User: The target is a response regulator receiver protein from the Terrabacteria group.

Target sequence: MLVPNHSPLILVVEDAPDNQVLVEQVFQDSGYQVTCIQDGQAALDWLETNHPNLILLDLSLPEIDGWEVARQLKASDRTAQIPIIAVTAHAMKGDKESAIASGCDDYLTKPLDIDLLEACVKLWLDKQWEEDS

Starting nanobody, numbered sequentially: QVQLQESGGGLVQAGGSLRLSCAASGSIAGFNHMGWYRQAPGKQRELVAVIINSLSYDADSVKGRFTISRDNAKNTVYLQMDSLRPEDTAVYYCNAESYSGGVYEYWGQGTQVTVSS

Backbone model:
């Protein structure tokens, strides 16, 4: 008899290699599976055939606006239920229309507090599990 | 804009208890995560506990001794601290993020907790 071993899968969308390595190590040490993608469009393409349990999305992506990525994901029935934690610059006060339109579930400000990142990811994963039960 | 004000700190004997409160000047129902940090002299600020709705996370250093909770009707977050140790001596800060009018990060001014041996 095979017992499925389901480690939560986290999609990390981040274009800076040093940030990717840091975040990837933190999540792997916590027992999560991690997929890192550097490009917002590549992340959208990957999500067409893959279903992560949580998305960590850097809003400062090149080429495509991270806010637009979040909006597209929340507008699609297939991906709207996946928690999105946005990573933003601290000075978000003047970006009201983008914040309202994004639909992200939570926000973390740079520079990332690793302990807070771990805590929020765990709690959002636990919240999703509770709602699915 | 929302302001956070901590209270409940003070001097307590090792093994004792304190309850910290973090009162918000507005509704906390729209906050995604709220939490407590602490900073001891000469050390970096560290996360103590986080709450999202009814689910909570405690740092390993305080697990089983500290409990975070929230009361939306009173717009207040609590940190119940039991079995206090001298190493829990620090300034404790309340933190939250809100989406009202944008994404805002809020910090209180801190409350001192001193645990004597």
């Amino acid at each position: 008899m095979l017992v499925p071993n389901h480690s939560p899968l986290i999609l990390v969308v981040e274009d800076a290699p040093d940030n990717q390595v840091l975040v990837e190590q933190v999540f792997q040490d916590s027992g999560y599976q991690v997929t890192c993608i550097q490009d917002g469009q590549a992340a959208l393409d990957w999500l067409e055939t893959n279903h992560p349990n949580l998305i960590l999305l850097d809003l400062s992506l090149p080429e495509i606006d991270g806010w637009e990525v979040a909006r597209q994901l929340k507008a699609s029935d297939r991906t709207a239920q996946i928690p999105i934690i946005a990573v933003t610059a601290h000075a978000m006060k003047g970006d009201k229309e983008s914040a309202i339109a994004s639909g992200c579930d939570d926000y973390l400000t740079k520079p990332l507090d690793i302990d807070l990142l771990e805590a929020c990811v765990k709690l959002w994963l636990d919240k999703q599990w509770e709602e699915d039960s | 804009q929302v302001q956070l004000q901590e209270s409940g700190g003070g001097l307590v004997q090792a093994g004792g208890s304190l309850r910290l409160s973090c009162a918000a000047s507005g509704s906390i129902a729209g906050f995604n995560h709220m939490g407590w940090y602490r900073q001891a002299p000469g050390k970096q600020r560290e996360l103590v506990a986080v709450i999202i709705n009814s689910l909570s996370y405690d740092a390993d250093s305080v697990k089983g001794r500290f409990t975070i909770s929230r009361d939306n009707a009173k717009n207040t977050v609590y940190l119940q601290m039991d079995s206090l140790r001298p190493e829990d001596t620090a300034v404790y800060y309340c933190n939250a993020e809100s989406y009202s009018g944008g994404v805002y990060e809020y910090w209180g001014q801190g409350t001192q907790v001193t645990v004597s041996s």

All structures and outcomes here are computed, with each effect judged by comparing predicted interfaces rather than by measurement.

The first step is V50P+S56N. In the binder's CDR2, Val50 rests on the target's Ala119 and Leu123, while Ser56 grazes Leu123. Does this favour binding or disfavour it?

Model: It is predicted to disfavour it strongly, and no reliable pose emerges. Proline may distort the binder's backbone, though either change could be responsible. The starting design remains the reference, the best so far.

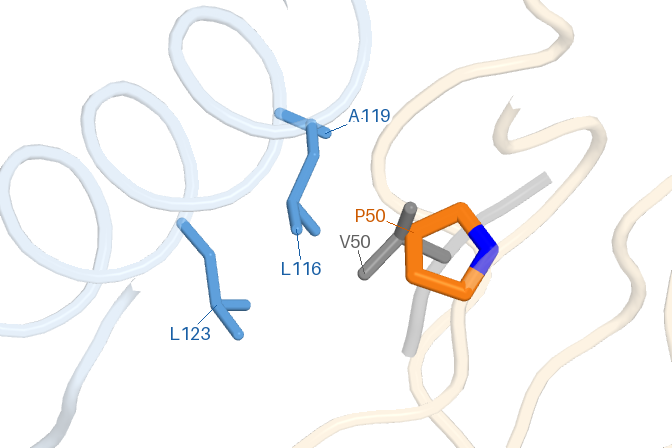
V50P beside the target's Leu116, Ala119 and Leu123, with the old side chain gray, the new one orange and target residues blue. Throughout, dashed lines are the polar contacts of just the one model drawn; the description keeps to bonds found in a majority of the models.

User: The binder's Ile52, also in CDR2, lies against Leu123 and Trp124 on a target helix. Does I52Y give the target a stronger partner?

Model: No, a far weaker one in the prediction, with no dependable pose. Tyrosine is probably too bulky for this hydrophobic spot.

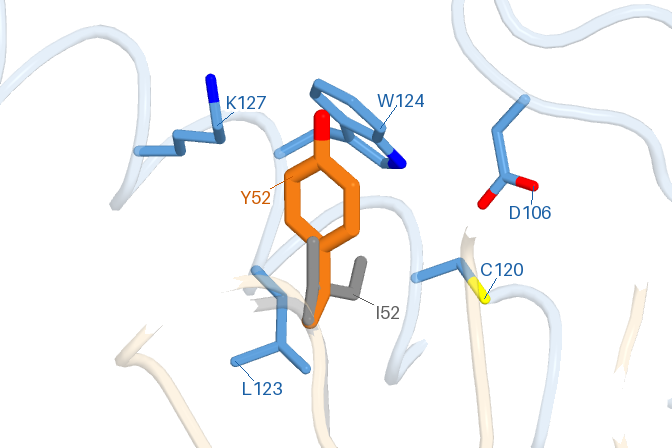
I52Y, laid onto the earlier pose, near the target's Leu123 and Trp124.

User: The binder's Tyr99, in CDR3, contacts the target's Tyr107 and hydrogen-bonds to its backbone. How does I52Y+Y99S affect the bound state?

Model: The modelled complex is greatly destabilised, and its pose is again uncertain. I52Y does that alone, so this says little about serine.

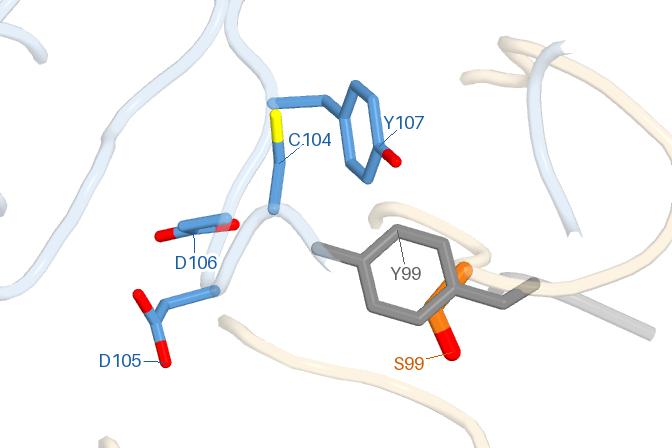
Y99S, laid onto the earlier pose, near the target's Asp106 and Tyr107.

User: The binder's Tyr57, in CDR2, covers the target's Ala119, Lys122 and Leu123. Does binding get worse or better with Y57R?

Model: Much worse, the prediction suggests, with no convincing pose. Arginine likely makes a poor substitute for a ring on this greasy patch, and brings positive charge near the target's Lys122.

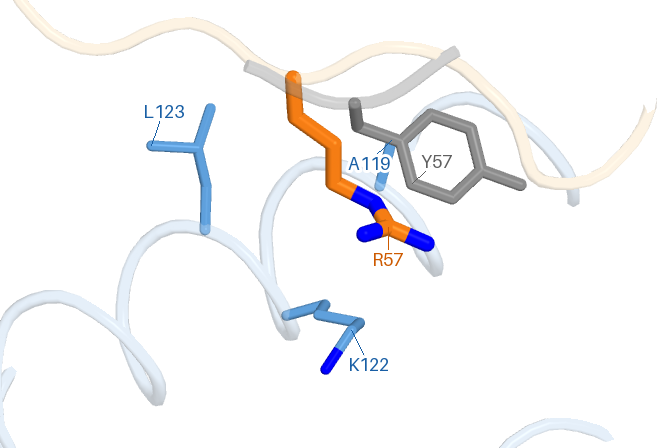
Y57R beside the target's Ala119, Lys122 and Leu123.

User: Y99M replaces the binder ring that meets the target's Tyr107, giving up its hydrogen bond. Is the target held more firmly?

Model: Yes, more firmly as modelled, and this becomes the reference. Met99 keeps contact with the target's Tyr107 and reaches its Trp67, while the binder's Asn32 also meets Tyr107. A flexible, nonpolar chain seems to fit between these aromatics well enough to outweigh the lost bond.

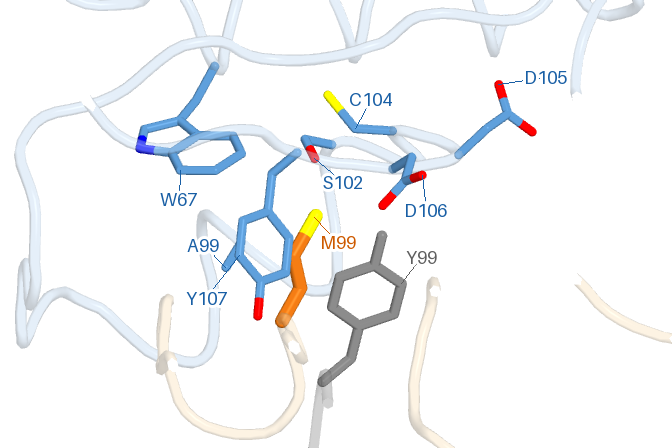
Y99M near the target's Trp67 and Tyr107.

User: In CDR2, Ile52 sits on the target's Leu123 and Trp124, and Leu55 on its Asp126 and Lys127. True or false: I52L+L55V favours binding.

Model: False; it is expected to disfavour binding heavily. The binder's Leu52 retains only the target's Trp124, and Val55 shifts to the target's Leu123. Side-chain shape and reach probably matter here, but the two effects cannot be separated.

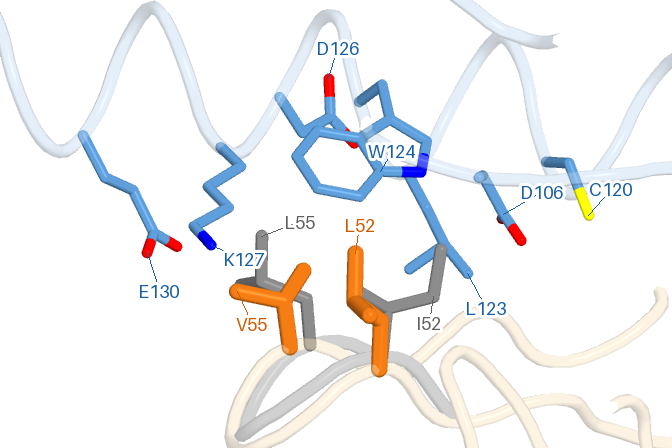
I52L+L55V near the target's Leu123, Trp124, Asp126 and Lys127.

User: L55N+V103I changes that same leucine and CDR3's Val103, which touches the target's Thr88 and Tyr107. Is binding favoured or disfavoured?

Model: Disfavoured, by the prediction. The binder's Asn55 moves to the target's Leu123, and Ile103 keeps only the target's Tyr107. The binder's Asn32, Val50 and Ile52 also lose packing against the target's Asp106, Leu123 and Trp124, respectively, suggesting a wider loosening.

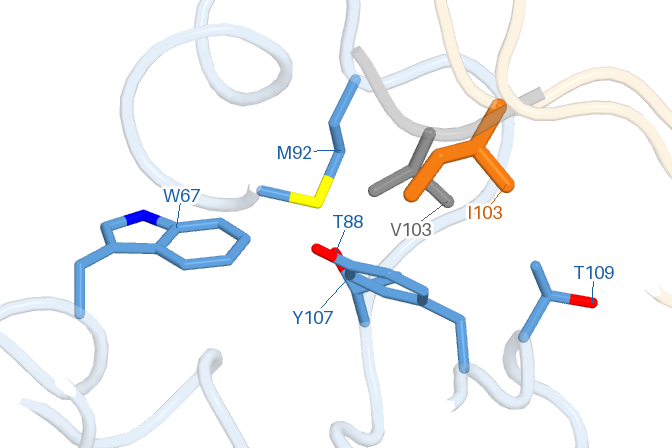
V103I near the target's Thr88 and Tyr107.

User: Does L55Y alone, replacing the leucine on the target's Asp126 and Lys127, make a stronger partner?

Model: No, a weaker one is predicted. Tyr55 lies against the target's Lys127 and hydrogen-bonds to it, and the binder's His33 gains a bond to the target's Tyr107 backbone. However, contact with the target's Asp126 goes, and the binder's Val50 leaves the target's Leu123. The new bonds apparently do not repay the lost packing.

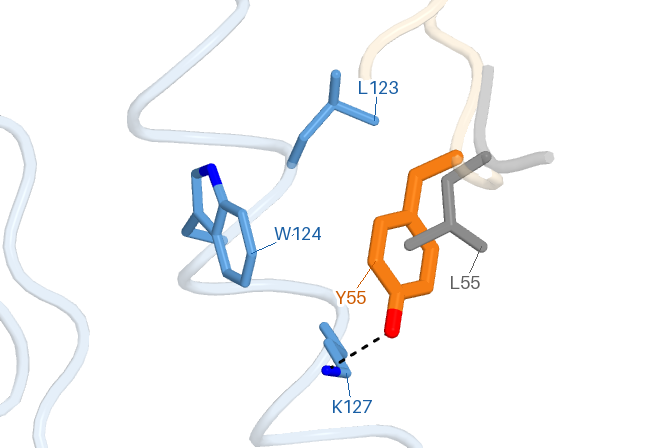
L55Y, with the old binder laid onto the new pose, near the target's Leu123 and Lys127.

User: The binder's Tyr57 covers the target's Ala119, Lys122 and Leu123, and CDR3's Glu97 only brushes the target's Tyr107, Leu108 and Thr109. What does Y57W+E97Q do to the bound state?

Model: It stabilises the computed complex and becomes the reference. Trp57 rests on the target's Ala119 and Leu123, and Gln97 settles against its Tyr107. In the framework, Leu47 gains the target's Leu116, while Tyr37 loses its hydrogen bond to the target's Asp113. A broader ring could help, as could removing a charge near the target's acidic strand; neither is isolated.

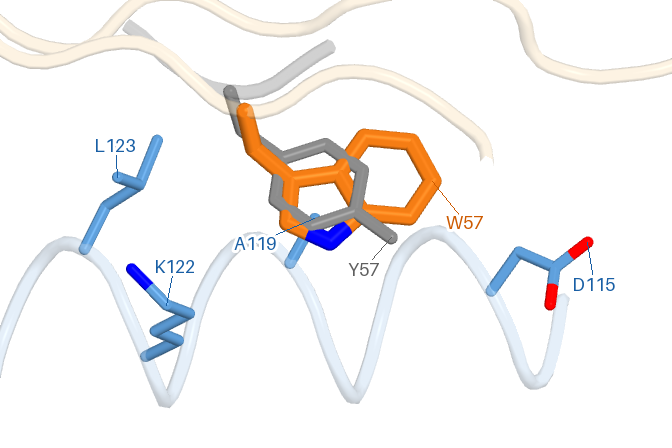
Y57W beside the target's Ala119, Lys122 and Leu123.

User: The binder's Gln97 and Val103 both lean on the target's Tyr107. Is binding worse or better with Q97N+V103I?

Model: Better, the prediction indicates, making this the reference. Asn97 stays against the target's Tyr107 and hydrogen-bonds to its backbone, while Ile103 contacts the target's Trp67, Ala99 and Tyr107. The binder's Met99 adds packing with the target's Trp67 and Asp106, and the binder's Tyr104 backbone bonds to the target's Tyr107. The shorter amide and larger hydrophobe plausibly seat CDR3 more snugly, though the credit belongs to the pair.

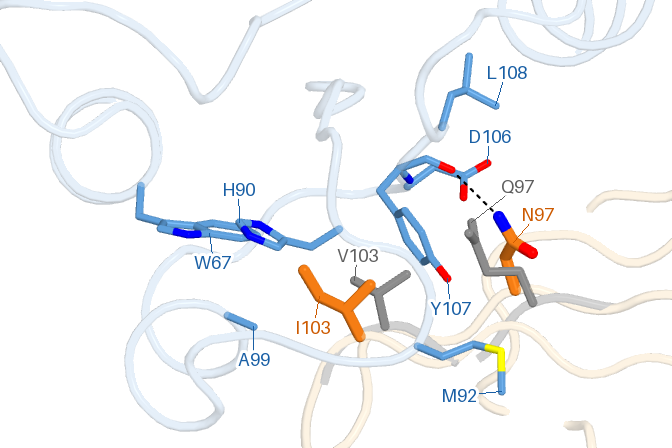
Q97N+V103I near the target's Trp67, Ala99 and Tyr107.

User: The binder's Ser56 just skims the target's Leu123. Does S56T hold the target more firmly?

Model: No, about as firmly in the model, so the reference stays. Threonine also merely skims that leucine, so its extra methyl seems to find little to do.

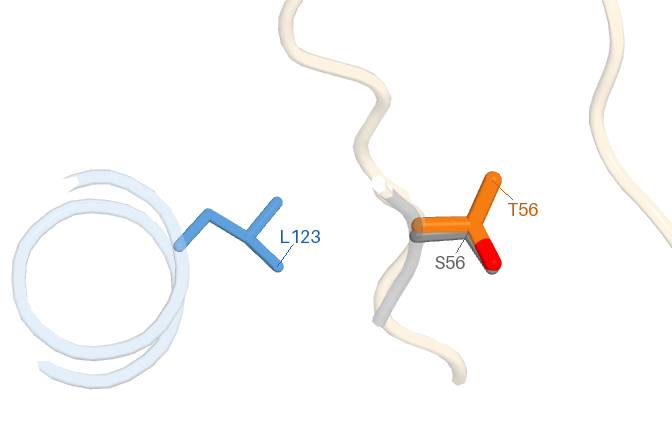
S56T near the target's Leu123.

User: CDR1's His33 hydrogen-bonds to the target's Asp106 and presses against both it and Cys120. True or false: H33S favours binding.

Model: False; predicted binding falls sharply. Serine hardly reaches the target's Asp106, and the binder's Asn97 and Glu105 lose their hydrogen bonds to the target's Tyr107. Histidine likely both fills this space and steadies the neighbouring CDR3.

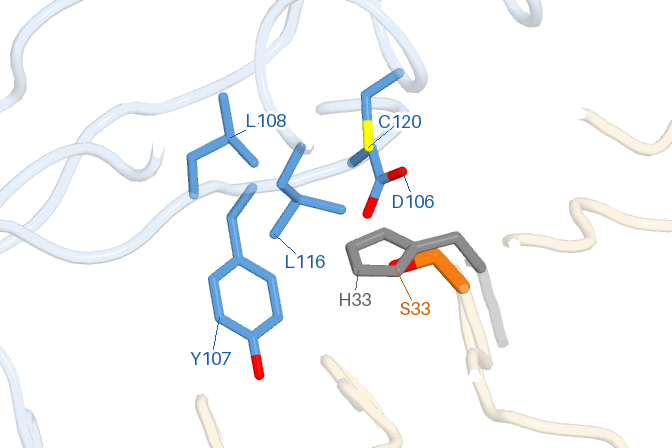
H33S near the target's Asp106, Tyr107 and Cys120.

User: The binder's Ser54 has no lasting target contact, while Leu55 lies on the target's Asp126 and Lys127. Does S54R+L55R favour or disfavour binding?

Model: It is computed to disfavour it. Arg54 finds no steady partner, while Arg55 keeps the leucine's contacts and forms a salt bridge with the target's Glu130. The contacts don't explain the loss, though an exposed salt bridge often contributes little.

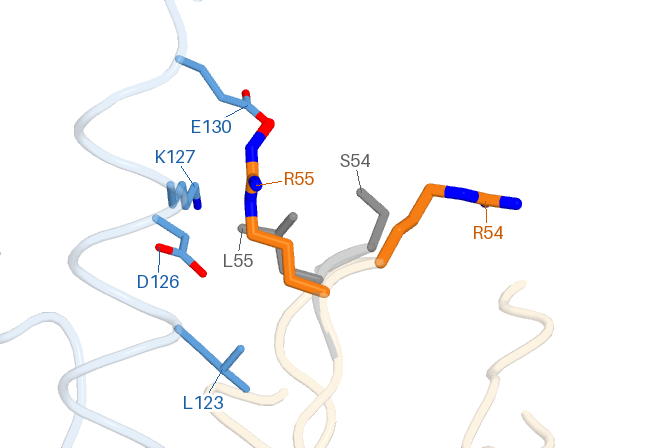
S54R+L55R near the target's Asp126, Lys127 and Glu130.

User: L55V+S56A shrinks that leucine and the serine grazing the target's Leu123. Is this a stronger partner?

Model: No, a much weaker one by prediction. Val55 again trades the target's Asp126 and Lys127 for its Leu123, which Ala56 scarcely touches. Both designs carrying L55V fare badly, casting suspicion on valine's short reach without isolating it.

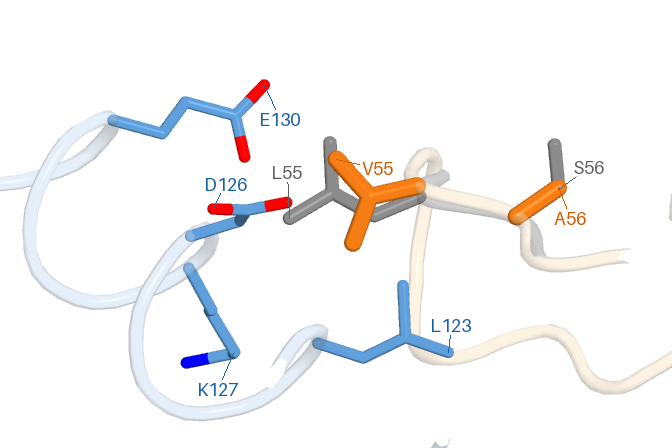
L55V+S56A near the target's Leu123, Asp126 and Lys127.

User: How does I52N, replacing the isoleucine on the target's Leu123 and Trp124, affect the bound state?

Model: The predicted complex is severely destabilised. Asparagine makes only faint contact with either residue, and the binder's Asn97 and Glu105 lose their hydrogen bonds to the target's Tyr107. Taken with the tyrosine result, this suggests the site needs a compact hydrophobe.

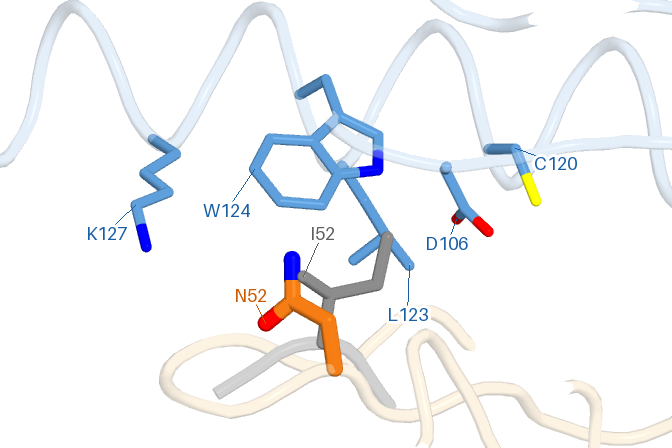
I52N near the target's Leu123 and Trp124.

User: The binder's Met99 nestles among the target's Trp67, Cys104, Asp106 and Tyr107. Does binding get worse or better with M99F?

Model: Worse, as modelled. Phenylalanine touches only the target's Tyr107, much like the original tyrosine. A rigid ring probably cannot follow methionine into this recess.

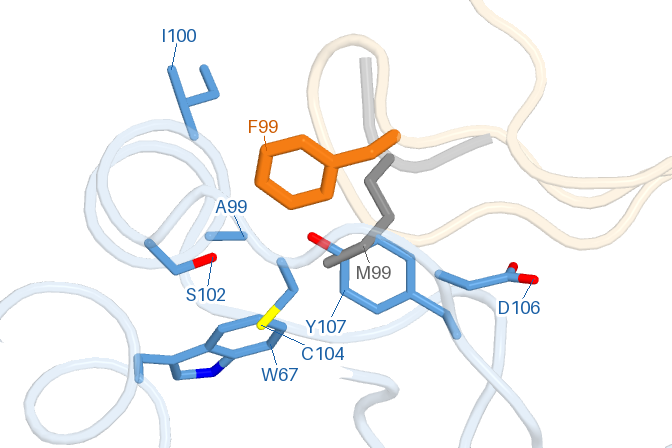
M99F near the target's Trp67, Cys104, Asp106 and Tyr107.

User: The binder's Trp57 covers the target's Ala119 and Leu123, and Asn97 bonds to the target's Tyr107 backbone. Does W57I+N97Y hold the target more firmly?

Model: No, far less firmly in the prediction. Ile57 touches the target's Ala119, Lys122 and Leu123, while Tyr97 lies against the target's Tyr107 without the hydrogen bond. Losing the broad ring, the bond or both could account for it.

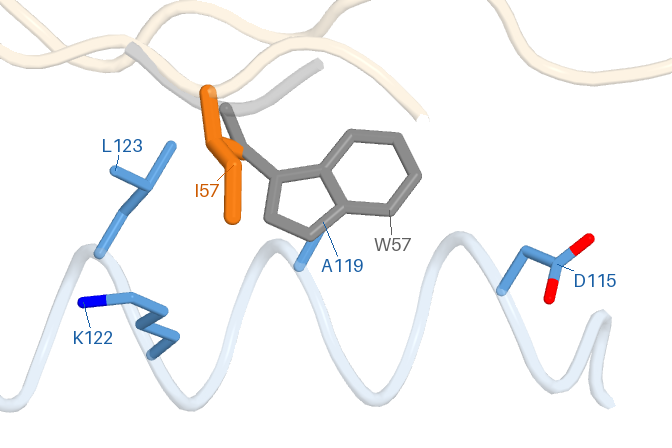
W57I beside the target's Ala119, Lys122 and Leu123.

User: Which design comes out best, and what does this target want from a binder?

Model: The best carries Y57W+E97N+Y99M+V103I. It is predicted to bind far better than the start, with a confidently modelled interface.

Its sequence: QVQLQESGGGLVQAGGSLRLSCAASGSIAGFNHMGWYRQAPGKQRELVAVIINSLSWDADSVKGRFTISRDNAKNTVYLQMDSLRPEDTAVYYCNANSMSGGIYEYWGQGTQVTVSS

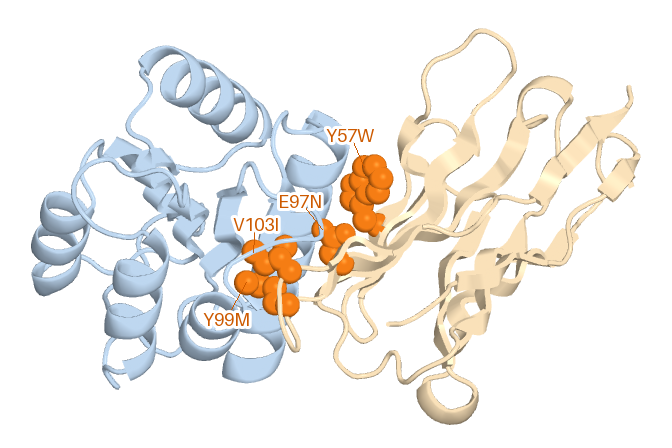
The final complex, with the target pale blue, the binder pale orange and side chains that differ from the start as orange spheres.

The predictions favour a binder that grips two neighbouring surfaces. Along the target helix bearing Ala119, Leu123, Trp124 and Lys127, they favour hydrophobic CDR2 side chains: Val50, a compact Ile52, Leu55 and an aromatic at 57, tryptophan in the best design. Binder position 56 accepts serine or threonine.

At the target's strand, they favour the binder's His33 bonding to Asp106, and a flexible Met99 reaching between the target's Tyr107 and Trp67. The binder's Asn97 and Ile103 are favoured as a pair, supplying a small amide for the target's backbone and further nonpolar packing.

They argue against serine at binder position 33, bulky or polar residues at 52, arginine at 57 and rings at 99. Every design replacing the binder's Leu55 also fares worse, even when it gains a hydrogen bond or salt bridge.